Target, C-type lectin domain family 4 member M-like from Amphibalanus amphitrite: MDAGTSTDICACPAGFSRCAGRCLMKLPQDQLNFTEAQEACGSLGAHLAVPRSTAENQCALSMAVGVDTWLGVSDRAVEGVYAAEDGGDPILLSSPFWGTGEPSDATGEFDCVQIWSNAWDDTLCSFNISSICQIRNCLTPECV

Starting binder, a nanobody (VHH): EVQLVESGGGLVQAGGSLRLSCVASGITLSTYFLAWYRQPPGNERDWVATIYYDQKHYADSVKGRFTVSRDNAKNTLYLQMNSLEPEDTATYYCWDKLRKIWGQGTLVTVSS

The site spans target strand residues Q114, W116 and D121–T123 and neighbouring loops, which supply acids (D68, E102, E109) and nonpolar side chains (F110, L124, F127, I129). Numbering is sequential along each chain, not by an antibody scheme. All structures and binding outcomes are computed, and none has been tested by experiment. Each candidate is compared with the parent sequence, the best design up to that point.

Once the Y52→R, L98→Y candidate is considered, binding is expected to decrease. In CDR2, Y52 hydrogen-bonds to target D68 and lies against F127 and I129; arginine forms a salt bridge with D68 and bonds to Q114, but loses I129. In CDR3, Y98 keeps leucine's contact with target W116 and bonds to Q114 and D121, while binder Y32 loses its bonds to that same pair. The new polar contacts may not repay those they replace.

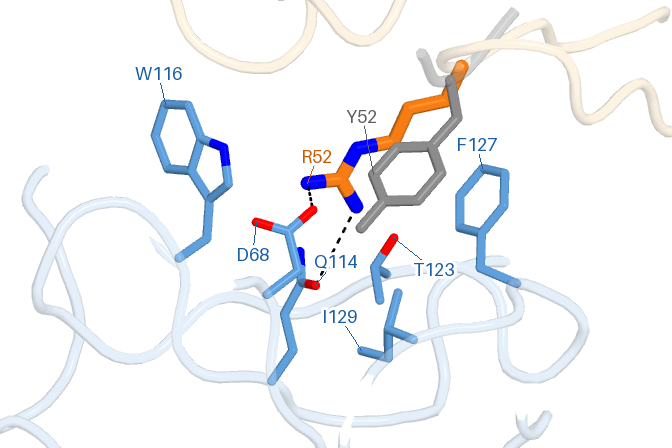
Y52→R near target D68, Q114, F127 and I129, with the old side chain gray, the new one orange and target residues blue. Dashes in these pictures mark polar contacts in a single prediction; some don't hold up in repeat predictions, and the text doesn't count them.

Carrying Y32→F, Q55→R and K97→R, the binder is predicted to bind far worse than the parent. No reliable docked structure emerges, so only the old contacts can be read. In CDR1, Y32 bonds to target Q114 and D121 through a hydroxyl that phenylalanine lacks. Binder Q55 (CDR2) bonds to the target N128 backbone, and K97 (CDR3) pairs with D121. Any of the three mutations could be responsible.

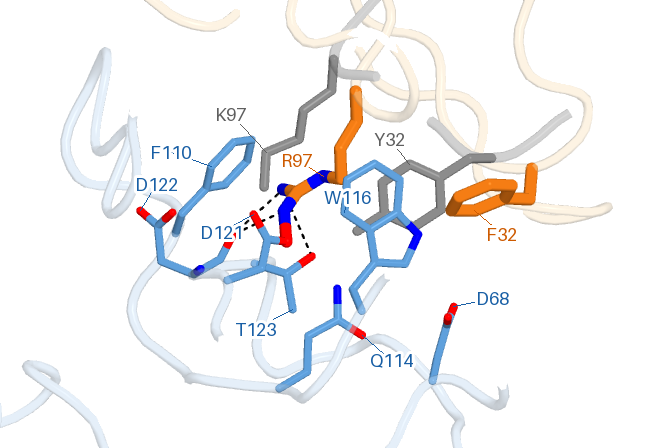
K97→R and Y32→F near target F110, Q114, W116 and D121.

Introduced into the parent, Y32→K, K97→I and K100→S produce a large predicted loss in binding. Again the complex cannot be modelled with confidence. The mutations remove the binder ring resting on target W116 and two CDR3 salt bridges, K97 to D121 and K100 to E102, plausibly a heavy cost on an acidic surface.

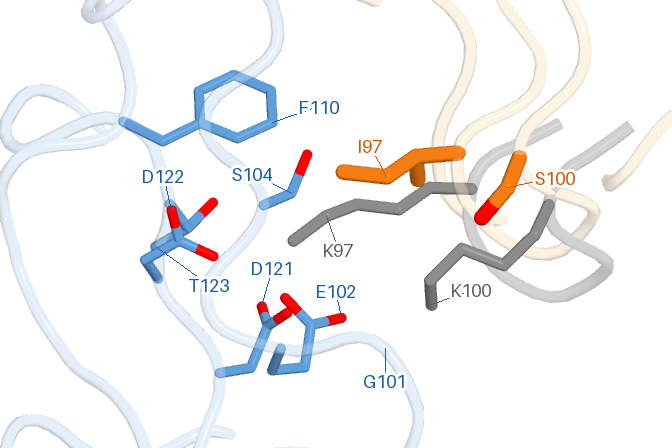
K97→I and K100→S near target E102, F110, D121 and D122.

T50→P, Y52→V and L98→I leave the nanobody a weaker binder in the prediction. CDR2 residue 50 shifts from target F127 to L124. Valine at 52 keeps F127 but gives up D68 and I129, while I98 still meets W116. Binder F33 and H57 also leave F127, so poorer coverage of that ring may contribute.

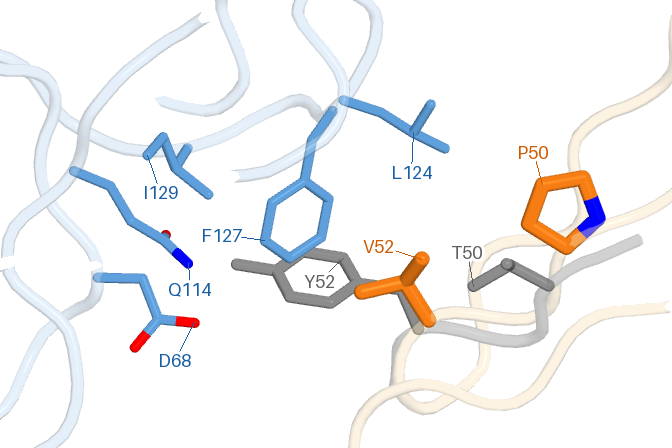
Y52→V and T50→P near target D68, L124, F127 and I129.

For predicted binding, Y53→L with K100→S is detrimental. Binder Y53 (CDR2) loses its hydrogen bond to target D68, K100 loses its salt bridge with E102, and neither replacement makes a lasting contact. Binder Y32 also trades its bonds to Q114 and D121 for D68 and W116. The loss cannot be assigned to either mutation alone.

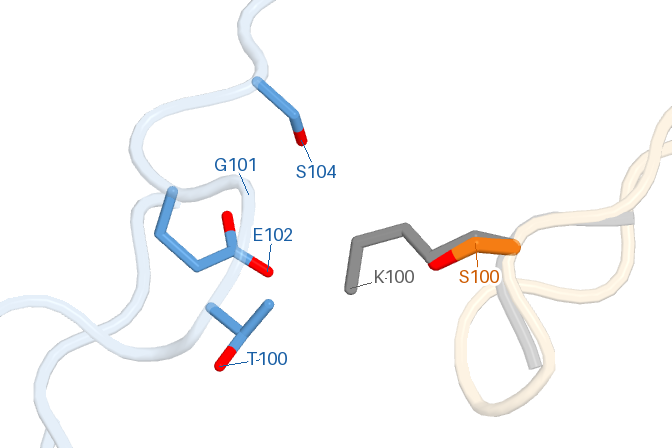
K100→S near target T100, G101, E102 and S104.

Following F33→I, L34→T and K56→L, this binder is expected to bind more strongly. In CDR1, F33 touches target F110 and F127, whereas isoleucine keeps only F127. Binder positions 34 (CDR1) and 56 (CDR2) make no persistent contact before or after. Binder Y53 loses its bond to D68, but K97 gains a salt bridge with E102 and a hydrogen bond to S104, perhaps because the smaller residue 33 lets the surfaces settle differently. All three mutations enter the parent sequence.

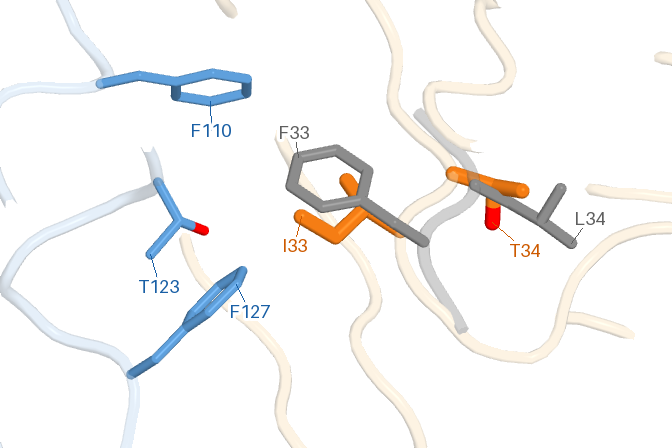
F33→I and L34→T near target F110, T123 and F127.

Once the L98→Y, R99→H candidate is considered, binding is expected to increase greatly. Tyrosine, like leucine, rests on target W116, and neither residue at CDR3 position 99 holds a target contact. The gains appear elsewhere: binder I33 adds F110 and T123, and Y52 bonds to Q114. An indirect effect through loop shape is possible, but the local contacts do not explain so large a change. Both mutations are carried forward.

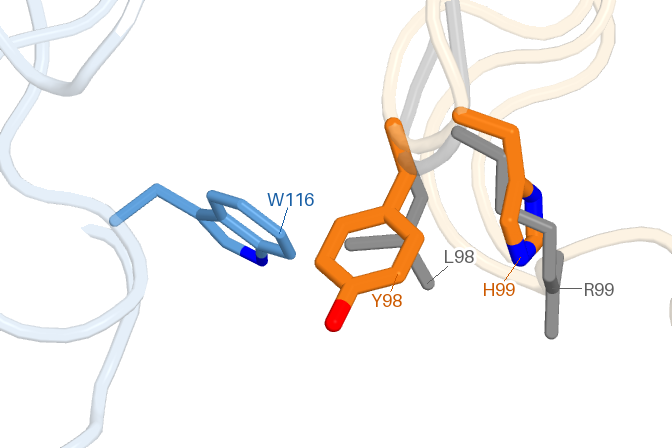
L98→Y and R99→H near target W116.

Carrying Y98→D and H99→R, the binder is predicted to bind far worse than the parent. Aspartate only grazes target W116, and the restored arginine finds no partner. Binder I33 loses T123, and K100 loses its bond to the backbone of target T100. A short, charged side chain probably covers tryptophan poorly, although position 99 may share the cost.

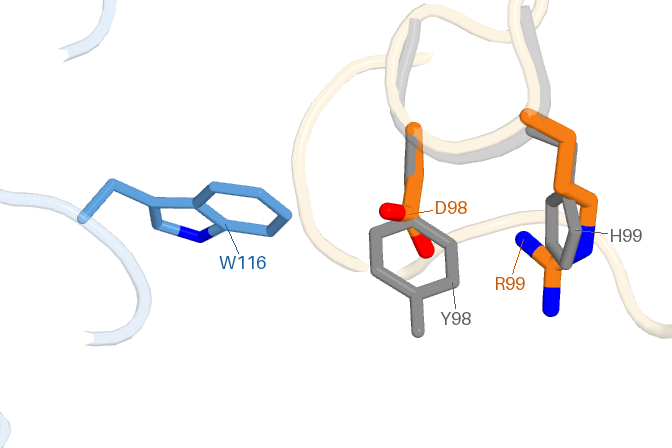
Y98→D and H99→R near target W116.

Introduced into the parent, I33→Y and W95→I produce a large predicted loss in binding. Both original residues touch target F110, and neither replacement does. Y33 also loses T123, keeping only F127, and I95 in CDR3 has no lasting contact at all. Binder K97 loses its bond to S104 as well. Uncovering the F110 ring is a likely cause.

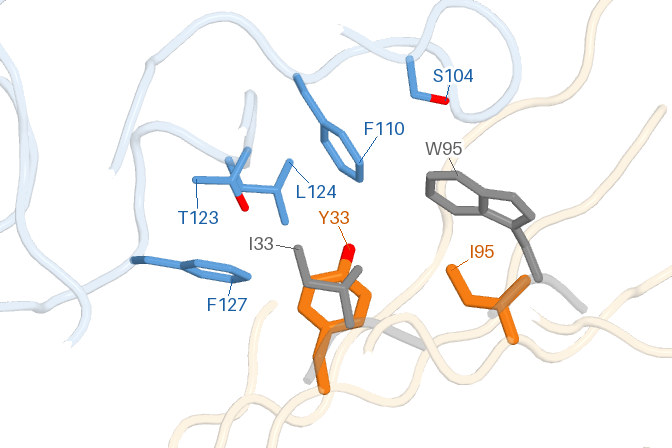
I33→Y and W95→I near target F110, T123 and F127.

T31→I, Q55→E and Y98→L leave the nanobody about as good a binder in the prediction, and the parent is retained. CDR1 position 31 stays out of contact. E55 preserves glutamine's contacts with target N128 and adds a hydrogen bond, while L98 still meets W116. Binder Y52 loses Q114, and K100 its backbone bond. Unless the mutations offset each other, leucine serves about as well as tyrosine at 98, which hints that H99 matters to the earlier gain.

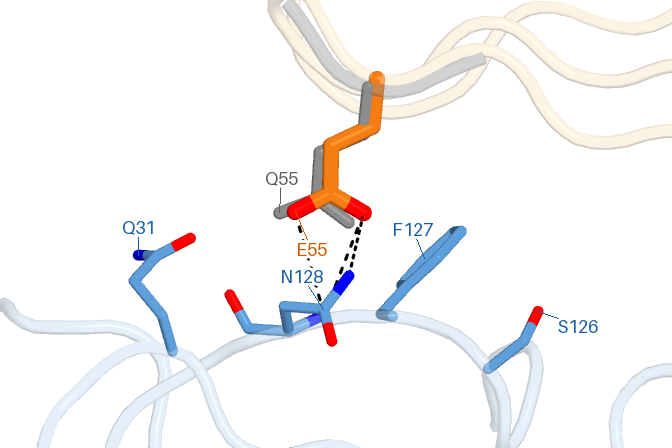
Q55→E near target S126, F127 and N128.

For predicted binding, the combination of I33→F, T34→L and H99→R is strongly detrimental. All three restore starting residues. F33 keeps target F110 and F127 but loses T123, while binder positions 34 and 99 remain without contacts. Binder K97 loses its bond to S104 and its salt bridge with D122, and H57 leaves L124. The result supports I33, T34 and H99 as a set without separating their contributions.

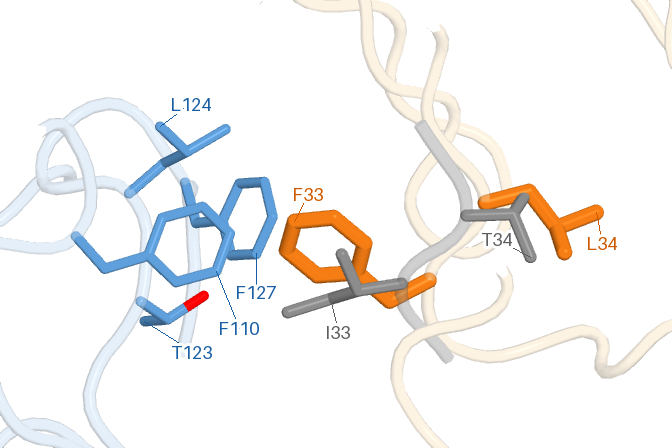
I33→F and T34→L near target F110, T123, L124 and F127.

Following Y32→F, I33→L and Y98→T, this binder is expected to bind far more weakly. F32 stays on target W116 but, lacking a hydroxyl, cannot bond to Q114 or D121. L33 holds F110 and F127 but loses T123, and the small T98 scarcely reaches W116. Each mutation removes an interaction, so the costs may accumulate.

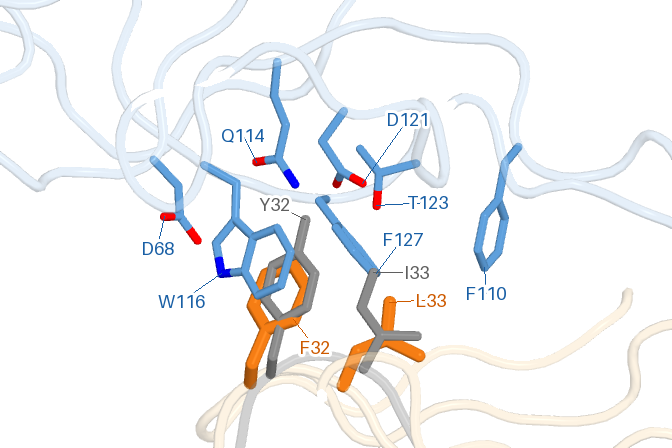
Y32→F and I33→L near target F110, Q114, W116, D121 and T123.

Once the Y32→W, Y52→K candidate is considered, binding is expected to decrease sharply. The modelling yields no dependable complex. In the parent, both tyrosines bond to target Q114, with Y32 also bonding to D121 and Y52 to D68. Tryptophan is bulkier and lysine has no ring, so neither is likely to reproduce this pairing of flat packing and hydroxyl bonds.

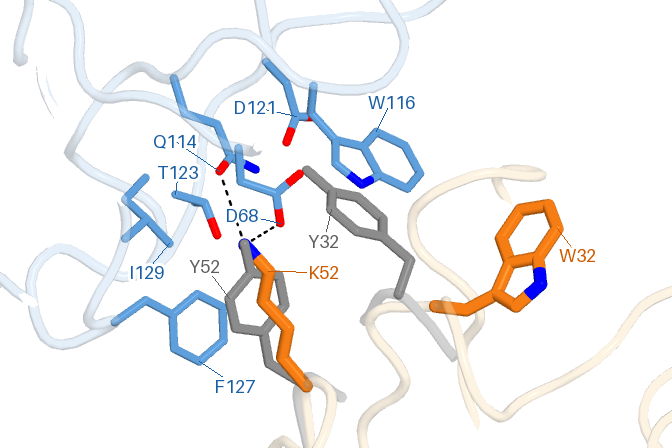
Y52→K and Y32→W near target D68, Q114, W116, D121 and F127.

Carrying Y52→S and K100→T, the binder is predicted to bind far worse than the parent. Serine keeps target F127 but appears too short to reach D68, Q114 or I129. Threonine gives up all of the lysine's contacts with target T100, G101 and E102. Binder framework residue Y37 gains a bond to E109, apparently too little to compensate.

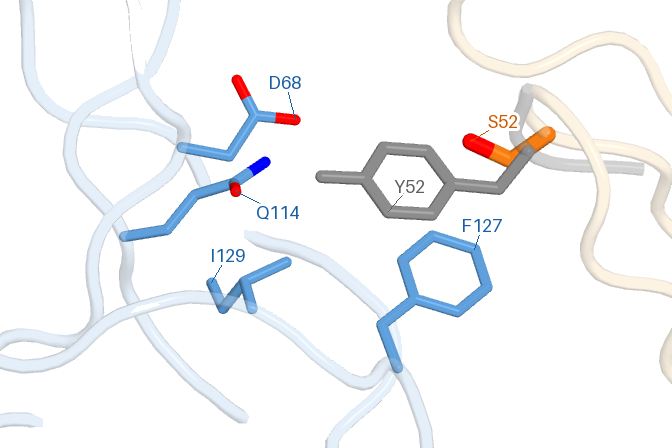
Y52→S near target D68, Q114, F127 and I129.

Introduced into the parent, I33→L and Y52→F produce a large predicted loss in binding. F52 preserves the packing against target F127 and I129 but loses both hydrogen bonds, to D68 and Q114. L33 keeps only F127, and binder T50 and H57 leave L124. Even these conservative changes fare poorly together, suggesting that the hydroxyl, isoleucine's branching, or both are important.

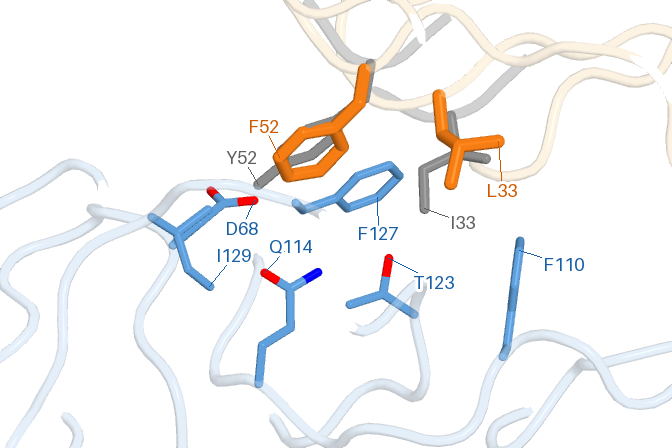
Y52→F and I33→L near target D68, F110, Q114, T123 and F127.

The best design carries F33→I, L34→T, K56→L, L98→Y and R99→H. It has a confidently modelled interface and is predicted to bind far better than the starting nanobody.

Final sequence: EVQLVESGGGLVQAGGSLRLSCVASGITLSTYITAWYRQPPGNERDWVATIYYDQLHYADSVKGRFTVSRDNAKNTLYLQMNSLEPEDTATYYCWDKYHKIWGQGTLVTVSS

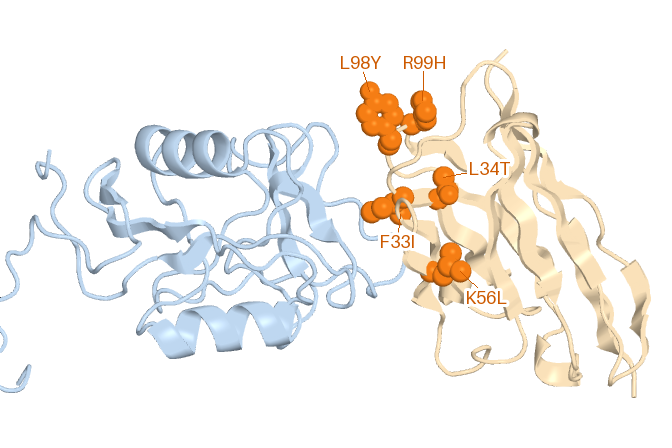
The whole final complex, with the target pale blue, the binder pale orange and side chains that differ from the start as orange spheres.

The predictions favor tyrosines at binder positions 32 and 52, with rings against target W116 and F127 and hydroxyls bonding to D68, Q114 and D121. They favor isoleucine at 33, bridging target F110, T123 and F127, with binder W95 also covering F110. Lysines at 97 and 100 suit the target acids E102, D121 and D122, and position 98 appears to need a sizeable tyrosine or leucine against W116. Binder T34, L56 and H99 accompany the gains without steady target contacts, and position 55 appears to accept glutamine or glutamate. Since every candidate combines mutations, these preferences are inferences. The predictions argue against replacing Y32, Y52 or either CDR3 lysine, placing leucine or an aromatic ring at 33, putting a short polar residue at 98, or returning arginine to 99.